# Changing a minibinder against a glycosyl hydrolase family 32 protein

The binder covers several strands and adjoining loops of the target, a glycosyl hydrolase family 32 N-terminal domain-containing protein from the FCB group. This surface mixes hydrophobic and charged side chains. The 63-residue binder meets it with an N-terminal loop and two helices.

Target sequence: MLDTSPDSPGHVIKNGDEYLQFFSSTTRIPESQYVQRTLGIARTNDLDGSWSVDPTPMVPVEEQIENSSLYYEESINTWFLFTNHIGIEEGKEYTDAIWVYWSKDLNKWNPEHKAILLDGQNCKWSQKCIGLPSVLKTGRRLAIFYDGPGGNSTSHMKRNVGLAWLDLPLTIPTGN

Starting binder: MVAFEVEFDDEEELRKALEEKLEEFVEIMKNETGMSAEEVKRALKKIFGRYLRYFLRLLRRRR

Predicted starting complex, target first:
Amino acid sequence: MLDTSPDSPGHVIKNGDEYLQFFSSTTRIPESQYVQRTLGIARTNDLDGSWSVDPTPMVPVEEQIENSSLYYEESINTWFLFTNHIGIEEGKEYTDAIWVYWSKDLNKWNPEHKAILLDGQNCKWSQKCIGLPSVLKTGRRLAIFYDGPGGNSTSHMKRNVGLAWLDLPLTIPTGN
Amino acid sequence: MVAFEVEFDDEEELRKALEEKLEEFVEIMKNETGMSAEEVKRALKKIFGRYLRYFLRLLRRRR
């Protein structure tokens, strides 16, 4: 039986003496059918206590991301946050890519420190809608599960699950 | 890259489809990683549970 608990692994991260959660945040845009999307950060020192929400998001709303799954790469002391971007085409919003951000500090994220992991250019079975990443370490590789309707569809009623692999240890892309 | 299709029209079809695909992914993960079936199944139940939760929200908002 599937585990549908809201406290599933990957949502709560221990950072020193505190616990963090990254969560999808939306703000209604006045006079528009669209919402602004980013990730918020919540903190607590007691899992049974209350959580405080950071006043500023992880990255600016212009990044238009939601959902998160994190992996810590010990060899370079770096956090990798897998997320999906929200694209807009002909007035419709849909998850259109898996992006990854990296940082040595869970409290500080530079939106320029990111890369596209998966999108229509390199996903053979779903060329438009790709989202909801979940990562799992499997020894020498990181498994990345993701969803999409397949083909050029953006339907929310047709869902497929894909699997991609990254060799471990992860490295920071060098574009410099 | 390997993709598996899960299609649904209602909640029961969604649950059944995800559970069937979980078993298919268990076999793939065993072959690709050498992890035991129990290790893989435990991890995938959590990952696919997240998908079920998300997809159920989509289904309920659309209906």

All structures here are models, and every verdict on binding is a prediction drawn from them, not a measurement. Each variant is made from the best design so far and compared with it.

## Variant 1: Phe8Gln

Phe8Gln, in the binder's N-terminal loop, is predicted to be strongly deleterious. Phe8 rests against target Arg159, whereas the variant cannot be placed reliably on the target. Its contacts are therefore unknown, but polar glutamine may be a poor cover for arginine's hydrocarbon stem.

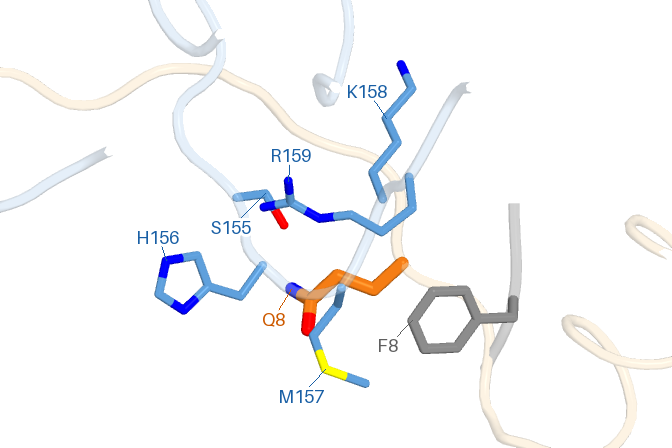
Phe8Gln overlaid on the earlier pose near target Met157 and Arg159, with the old side chain gray, the new one orange and target residues blue. In every panel, a dashed line is a polar contact in that particular model; the text counts only contacts that most of the models share.

## Variant 2: Phe4Tyr

Phe4Tyr, in the same loop, is predicted to be neutral. The backbone hydrogen bond from Phe4 to target Val161 disappears, and tyrosine only grazes target Asn160. Some binder contacts with target Met1 and Leu2 also go, apparently at little cost.

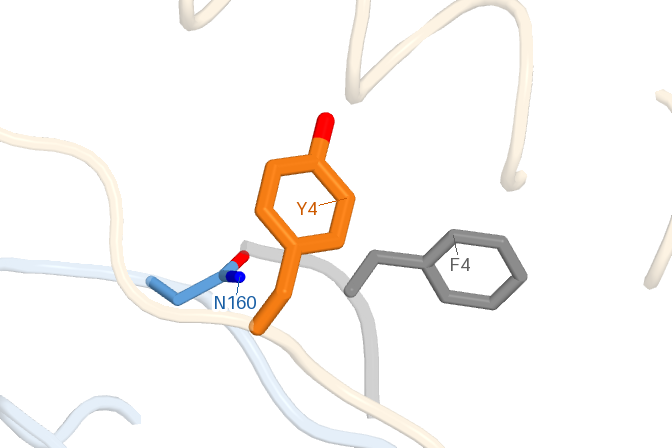
Phe4Tyr near target Asn160, with the old binder overlaid on the new pose.

## Variant 3: Phe55Met

The prediction for Phe55Met, in helix 2, is deleterious. The ring lies against target Asp147 and Arg159, while methionine keeps only Arg159. A flexible chain probably covers this pair less well than a broad ring.

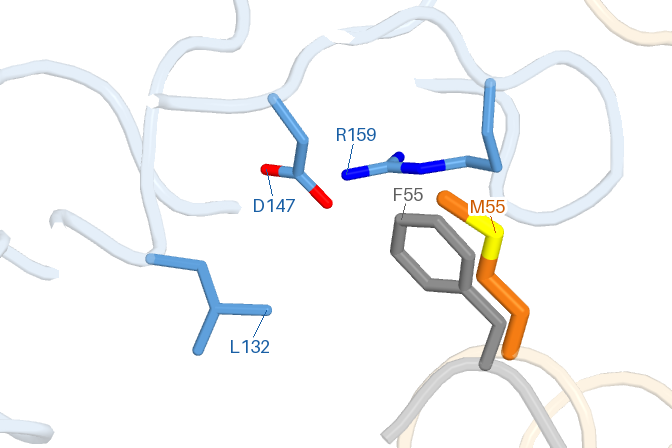
Phe55Met with target Leu132, Asp147 and Arg159.

## Variant 4: Lys45Gln

Lys45Gln, also in helix 2, is predicted to be neutral. Both residues touch target Met1 and form a backbone hydrogen bond with target Asp3. Glutamine adds a hydrogen bond to the Met1 backbone, but binder Phe48 loses target Leu2, among small shifts that may cancel out.

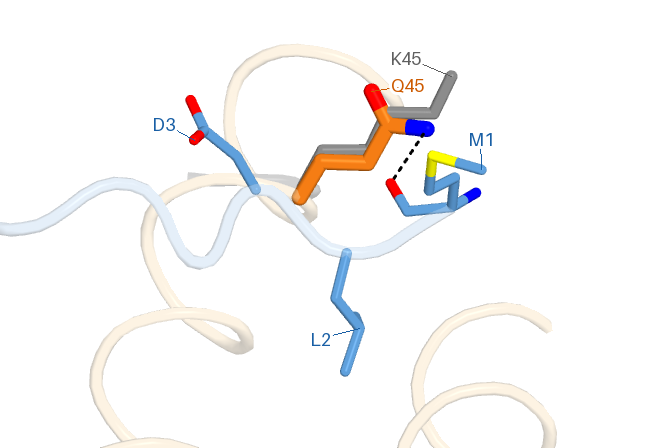
Lys45Gln with target Met1, Leu2 and Asp3.

## Variant 5: Phe25Glu

In helix 1, Phe25Glu is predicted to be deleterious. Phenylalanine sits against target Phe145, Val161 and Leu163, and glutamate retains only Phe145. Reduced coverage and a charge on a hydrophobic patch likely outweigh the new backbone hydrogen bonds made by the binder's N-terminal loop.

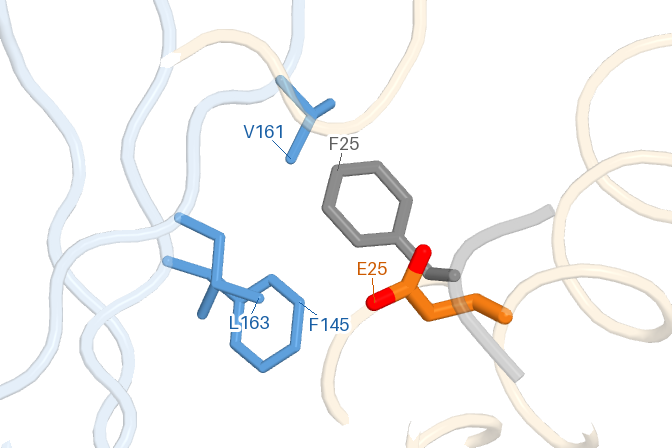
Phe25Glu with target Phe145, Val161 and Leu163.

## Variant 6: Ile47Glu

Ile47Glu, in helix 2, is predicted to be strongly deleterious. Isoleucine nestles against target Ser134 and Phe145, and with glutamate no dependable binding arrangement emerges. The likely cause is the cost of burying a carboxylate beside the target's aromatic ring.

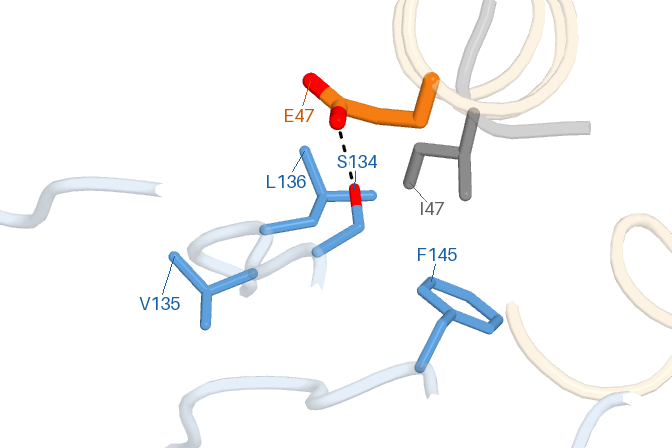
Ile47Glu with target Ser134, Leu136 and Phe145.

## Variant 7: Tyr51Phe

Tyr51Phe, in helix 2, is predicted to be beneficial. Either ring contacts target Leu132, Phe145, Tyr146, Asp147 and Val161. Removing the hydroxyl removes its hydrogen bonds to the backbone of Leu132, Phe145 and Tyr146, which perhaps did not repay the cost of stripping water from it. This becomes the best design so far, and Phe51 is carried forward.

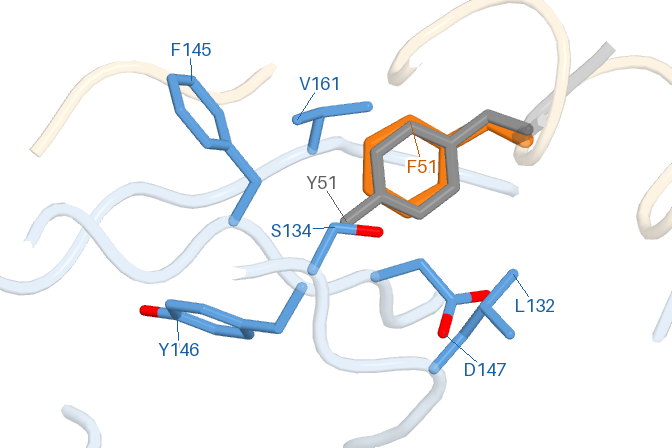
Tyr51Phe with target Leu132, Phe145, Tyr146, Asp147 and Val161.

## Variant 8: Phe25Tyr

A neutral effect is predicted for Phe25Tyr. Tyrosine preserves the contacts with target Phe145, Val161 and Leu163, reaches Gly162, and hydrogen-bonds to the Val161 backbone. The ring seems to do the useful work, with the hydroxyl merely tolerated.

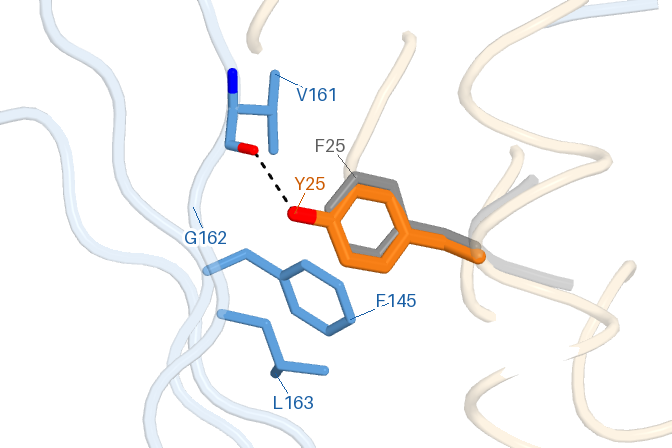
Phe25Tyr with target Phe145, Val161, Gly162 and Leu163.

## Variant 9: Glu32Asp

Glu32Asp, in helix 1, is predicted to be deleterious. Glutamate forms a salt bridge and a hydrogen bond with target Arg141 and leans on Trp165. Aspartate hardly reaches either. Since the charge is unchanged, the missing methylene is the probable cause.

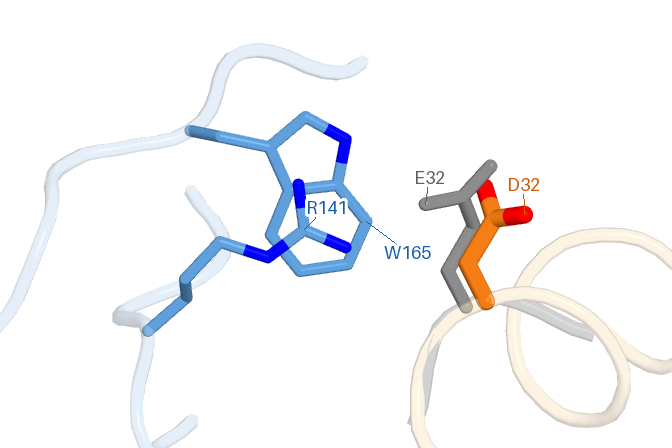
Glu32Asp with target Arg141 and Trp165.

## Variant 10: Phe55Ala

Phe55Ala is predicted to be deleterious. Like methionine, alanine keeps target Arg159 but loses Asp147, and binder Leu58 also parts from Arg159. Both substitutions suggest that the ring is needed to span the two target residues.

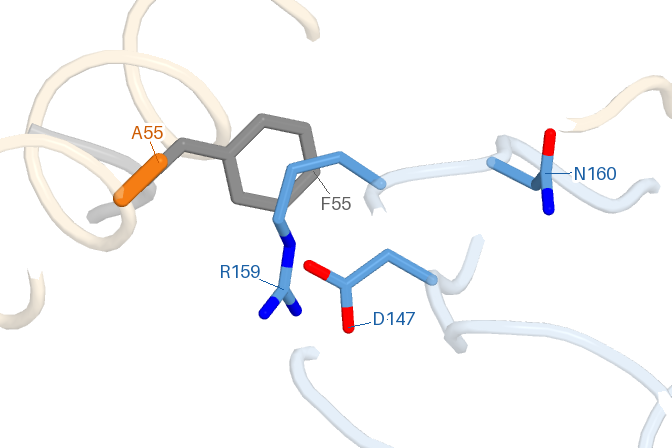
Phe55Ala with target Asp147, Arg159 and Asn160.

## Variant 11: Phe4Leu

For Phe4Leu, the prediction is neutral. In the model of the best design so far, Phe4 only skims target Arg159 and Asn160, and leucine is similarly marginal beside Lys158. There appears to be little side-chain contact to lose.

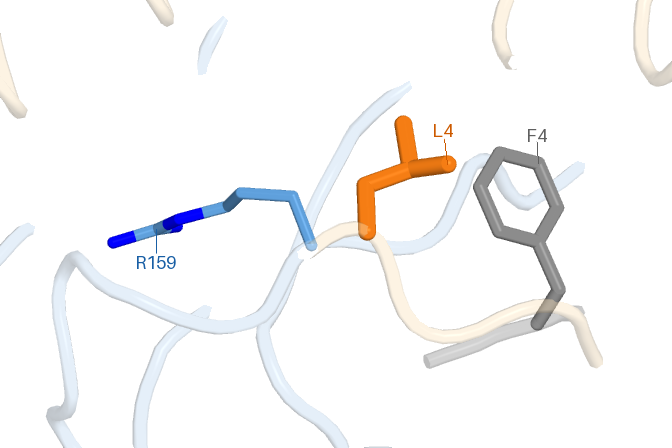
Phe4Leu near target Arg159, with the old binder overlaid on the new pose.

## Variant 12: Arg53Leu

Arg53Leu, in helix 2, is predicted to be neutral. Arginine at this stage brushes target Asp3, Thr4 and Ser5, while leucine settles against Thr4. Neither the positive charge nor the firmer contact with the target's N-terminus seems to matter much.

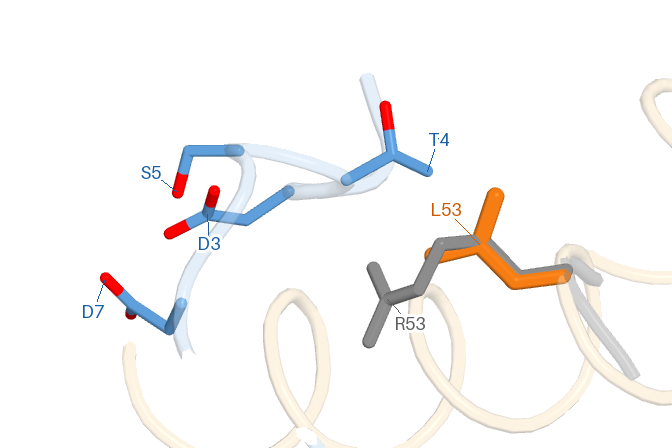
Arg53Leu with target Asp3, Thr4 and Ser5.

## Variant 13: Phe4Tyr

Phe4Tyr, now alongside Phe51, is again predicted to be neutral. Faint contact with target Arg159 and Asn160 becomes faint contact with Arg159 alone. Binder Glu5 loses its salt bridge to target Lys158 without an evident penalty.

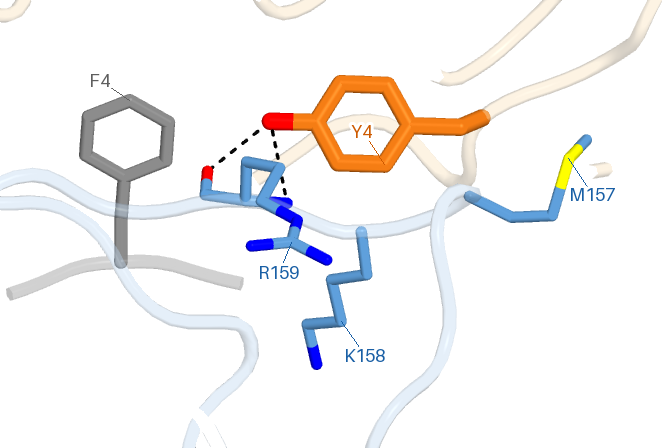
Phe4Tyr near target Met157, Lys158 and Arg159, with the old binder overlaid on the new pose.

## Variant 14: Arg50His

In helix 2, Arg50His is predicted to be deleterious. Arginine lies along target Leu132 and hydrogen-bonds to Ser134 and the backbone of Ser68 and Pro133. Histidine loses these bonds and makes only glancing contacts with target Asp3, Ser8, His11 and Leu132. It probably lacks the reach and the donor groups this site needs.

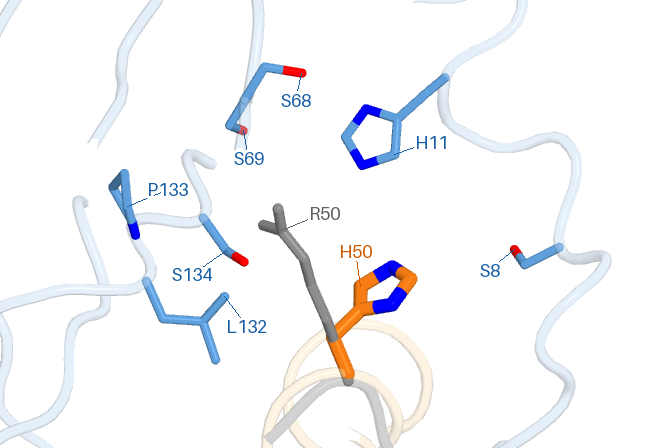
Arg50His with target Ser68, Leu132, Pro133 and Ser134.

## Variant 15: Glu5Arg

Glu5Arg reverses a charge in the N-terminal loop and is predicted to be neutral. The salt bridge to target Lys158 goes, but arginine still touches that residue and adds hydrogen bonds to target Asn160 and the backbone of Pro149 and Arg159. The exchange appears roughly even.

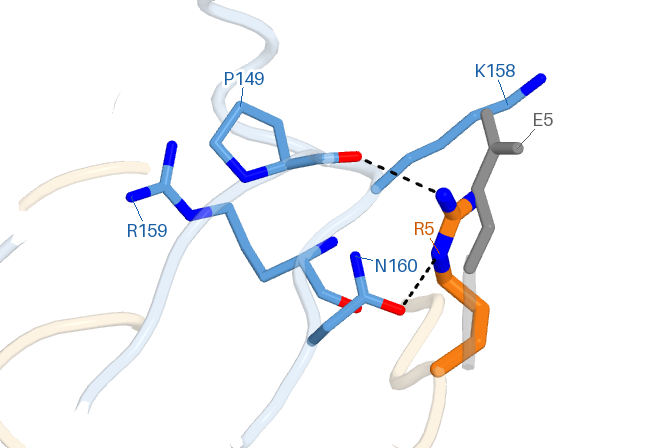
Glu5Arg with target Pro149, Lys158, Arg159 and Asn160.

## Variant 16: Phe8Met

Phe8Met is predicted to be neutral. Methionine maintains the contact with target Arg159 and adds Met157. Set beside the glutamine result, this suggests that position 8 needs a sizeable nonpolar side chain, though not necessarily a ring.

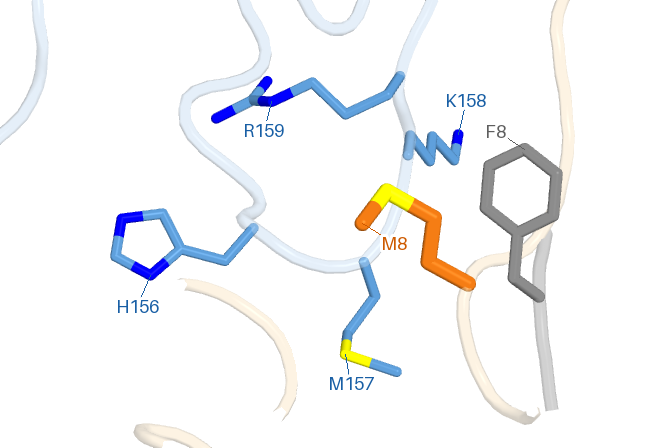
Phe8Met with target Met157 and Arg159.

## Variant 17: Phe25Val

The predicted effect of Phe25Val is deleterious. Valine, like glutamate, keeps target Phe145 but loses Val161 and Leu163. Binder Phe48 also loses target Phe145. Hydrophobicity alone seems insufficient, as only phenylalanine and tyrosine, of the residues tried, span the patch.

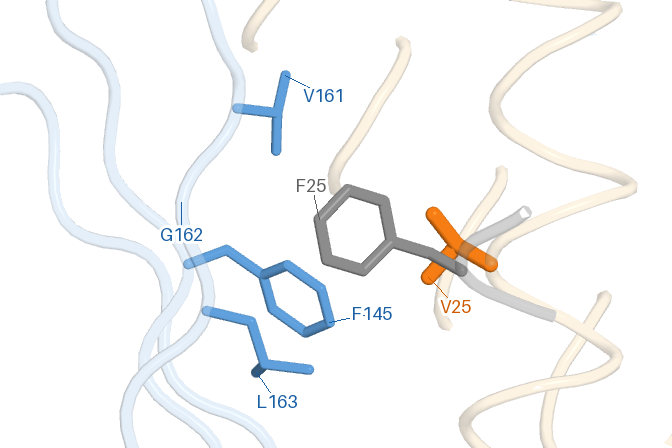
Phe25Val with target Phe145, Val161 and Leu163.

## Variant 18: Tyr54Lys

Tyr54Lys, in helix 2, is predicted to be beneficial. Tyrosine touches target Leu132, and lysine keeps that contact while adding a salt bridge to target Asp147. The new pairing likely outweighs repulsion from nearby target Arg159 and the loss of contacts from binder Lys45 and Phe48. Lys54 is retained.

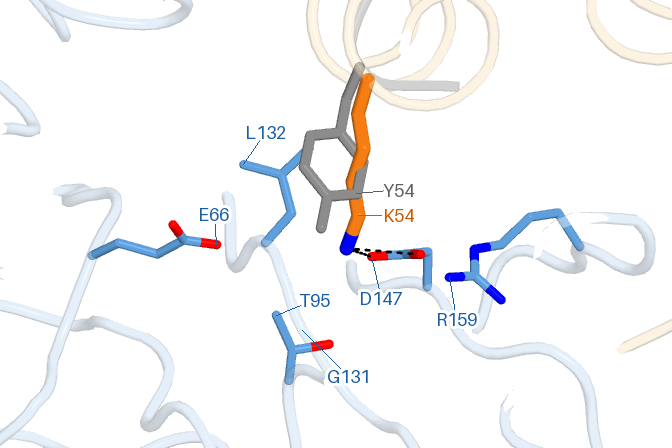
Tyr54Lys with target Leu132, Asp147 and Arg159.

## The final design

The best design overall combines Tyr51Phe and Tyr54Lys. It is predicted to bind far better than the starting binder, and its interface is modeled with confidence.

Final binder: MVAFEVEFDDEEELRKALEEKLEEFVEIMKNETGMSAEEVKRALKKIFGRFLRKFLRLLRRRR

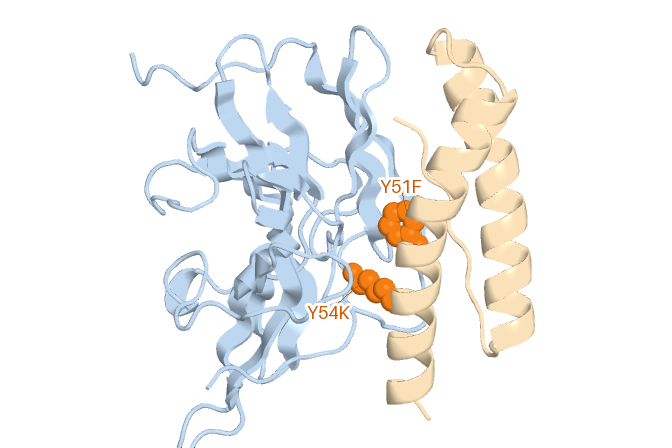
The final complex, with the target pale blue, the binder pale orange and the side chains from Tyr51Phe and Tyr54Lys as orange spheres.

## What this target wants from a binder

The predictions favor a hydrophobic center around target Phe145 and Val161. Binder position 25 suits phenylalanine or tyrosine, position 47 suits nonpolar isoleucine, and position 51 prefers phenylalanine to tyrosine. Beside target Arg159, they favor phenylalanine at 55 and phenylalanine or methionine at 8.

Around this center, long charged side chains are favored where they reach a partner: binder Glu32 for target Arg141, binder Arg50 for target Ser68, Pro133 and Ser134, and binder Lys54 for target Asp147. Binder positions 4, 5, 45 and 53 tolerate the changes tried.

The predictions argue against glutamate at 25 or 47, glutamine at 8, smaller side chains at 25 or 55, and shorter ones at 32 or 50. An extra modeled hydrogen bond is not by itself a reason to expect tighter binding.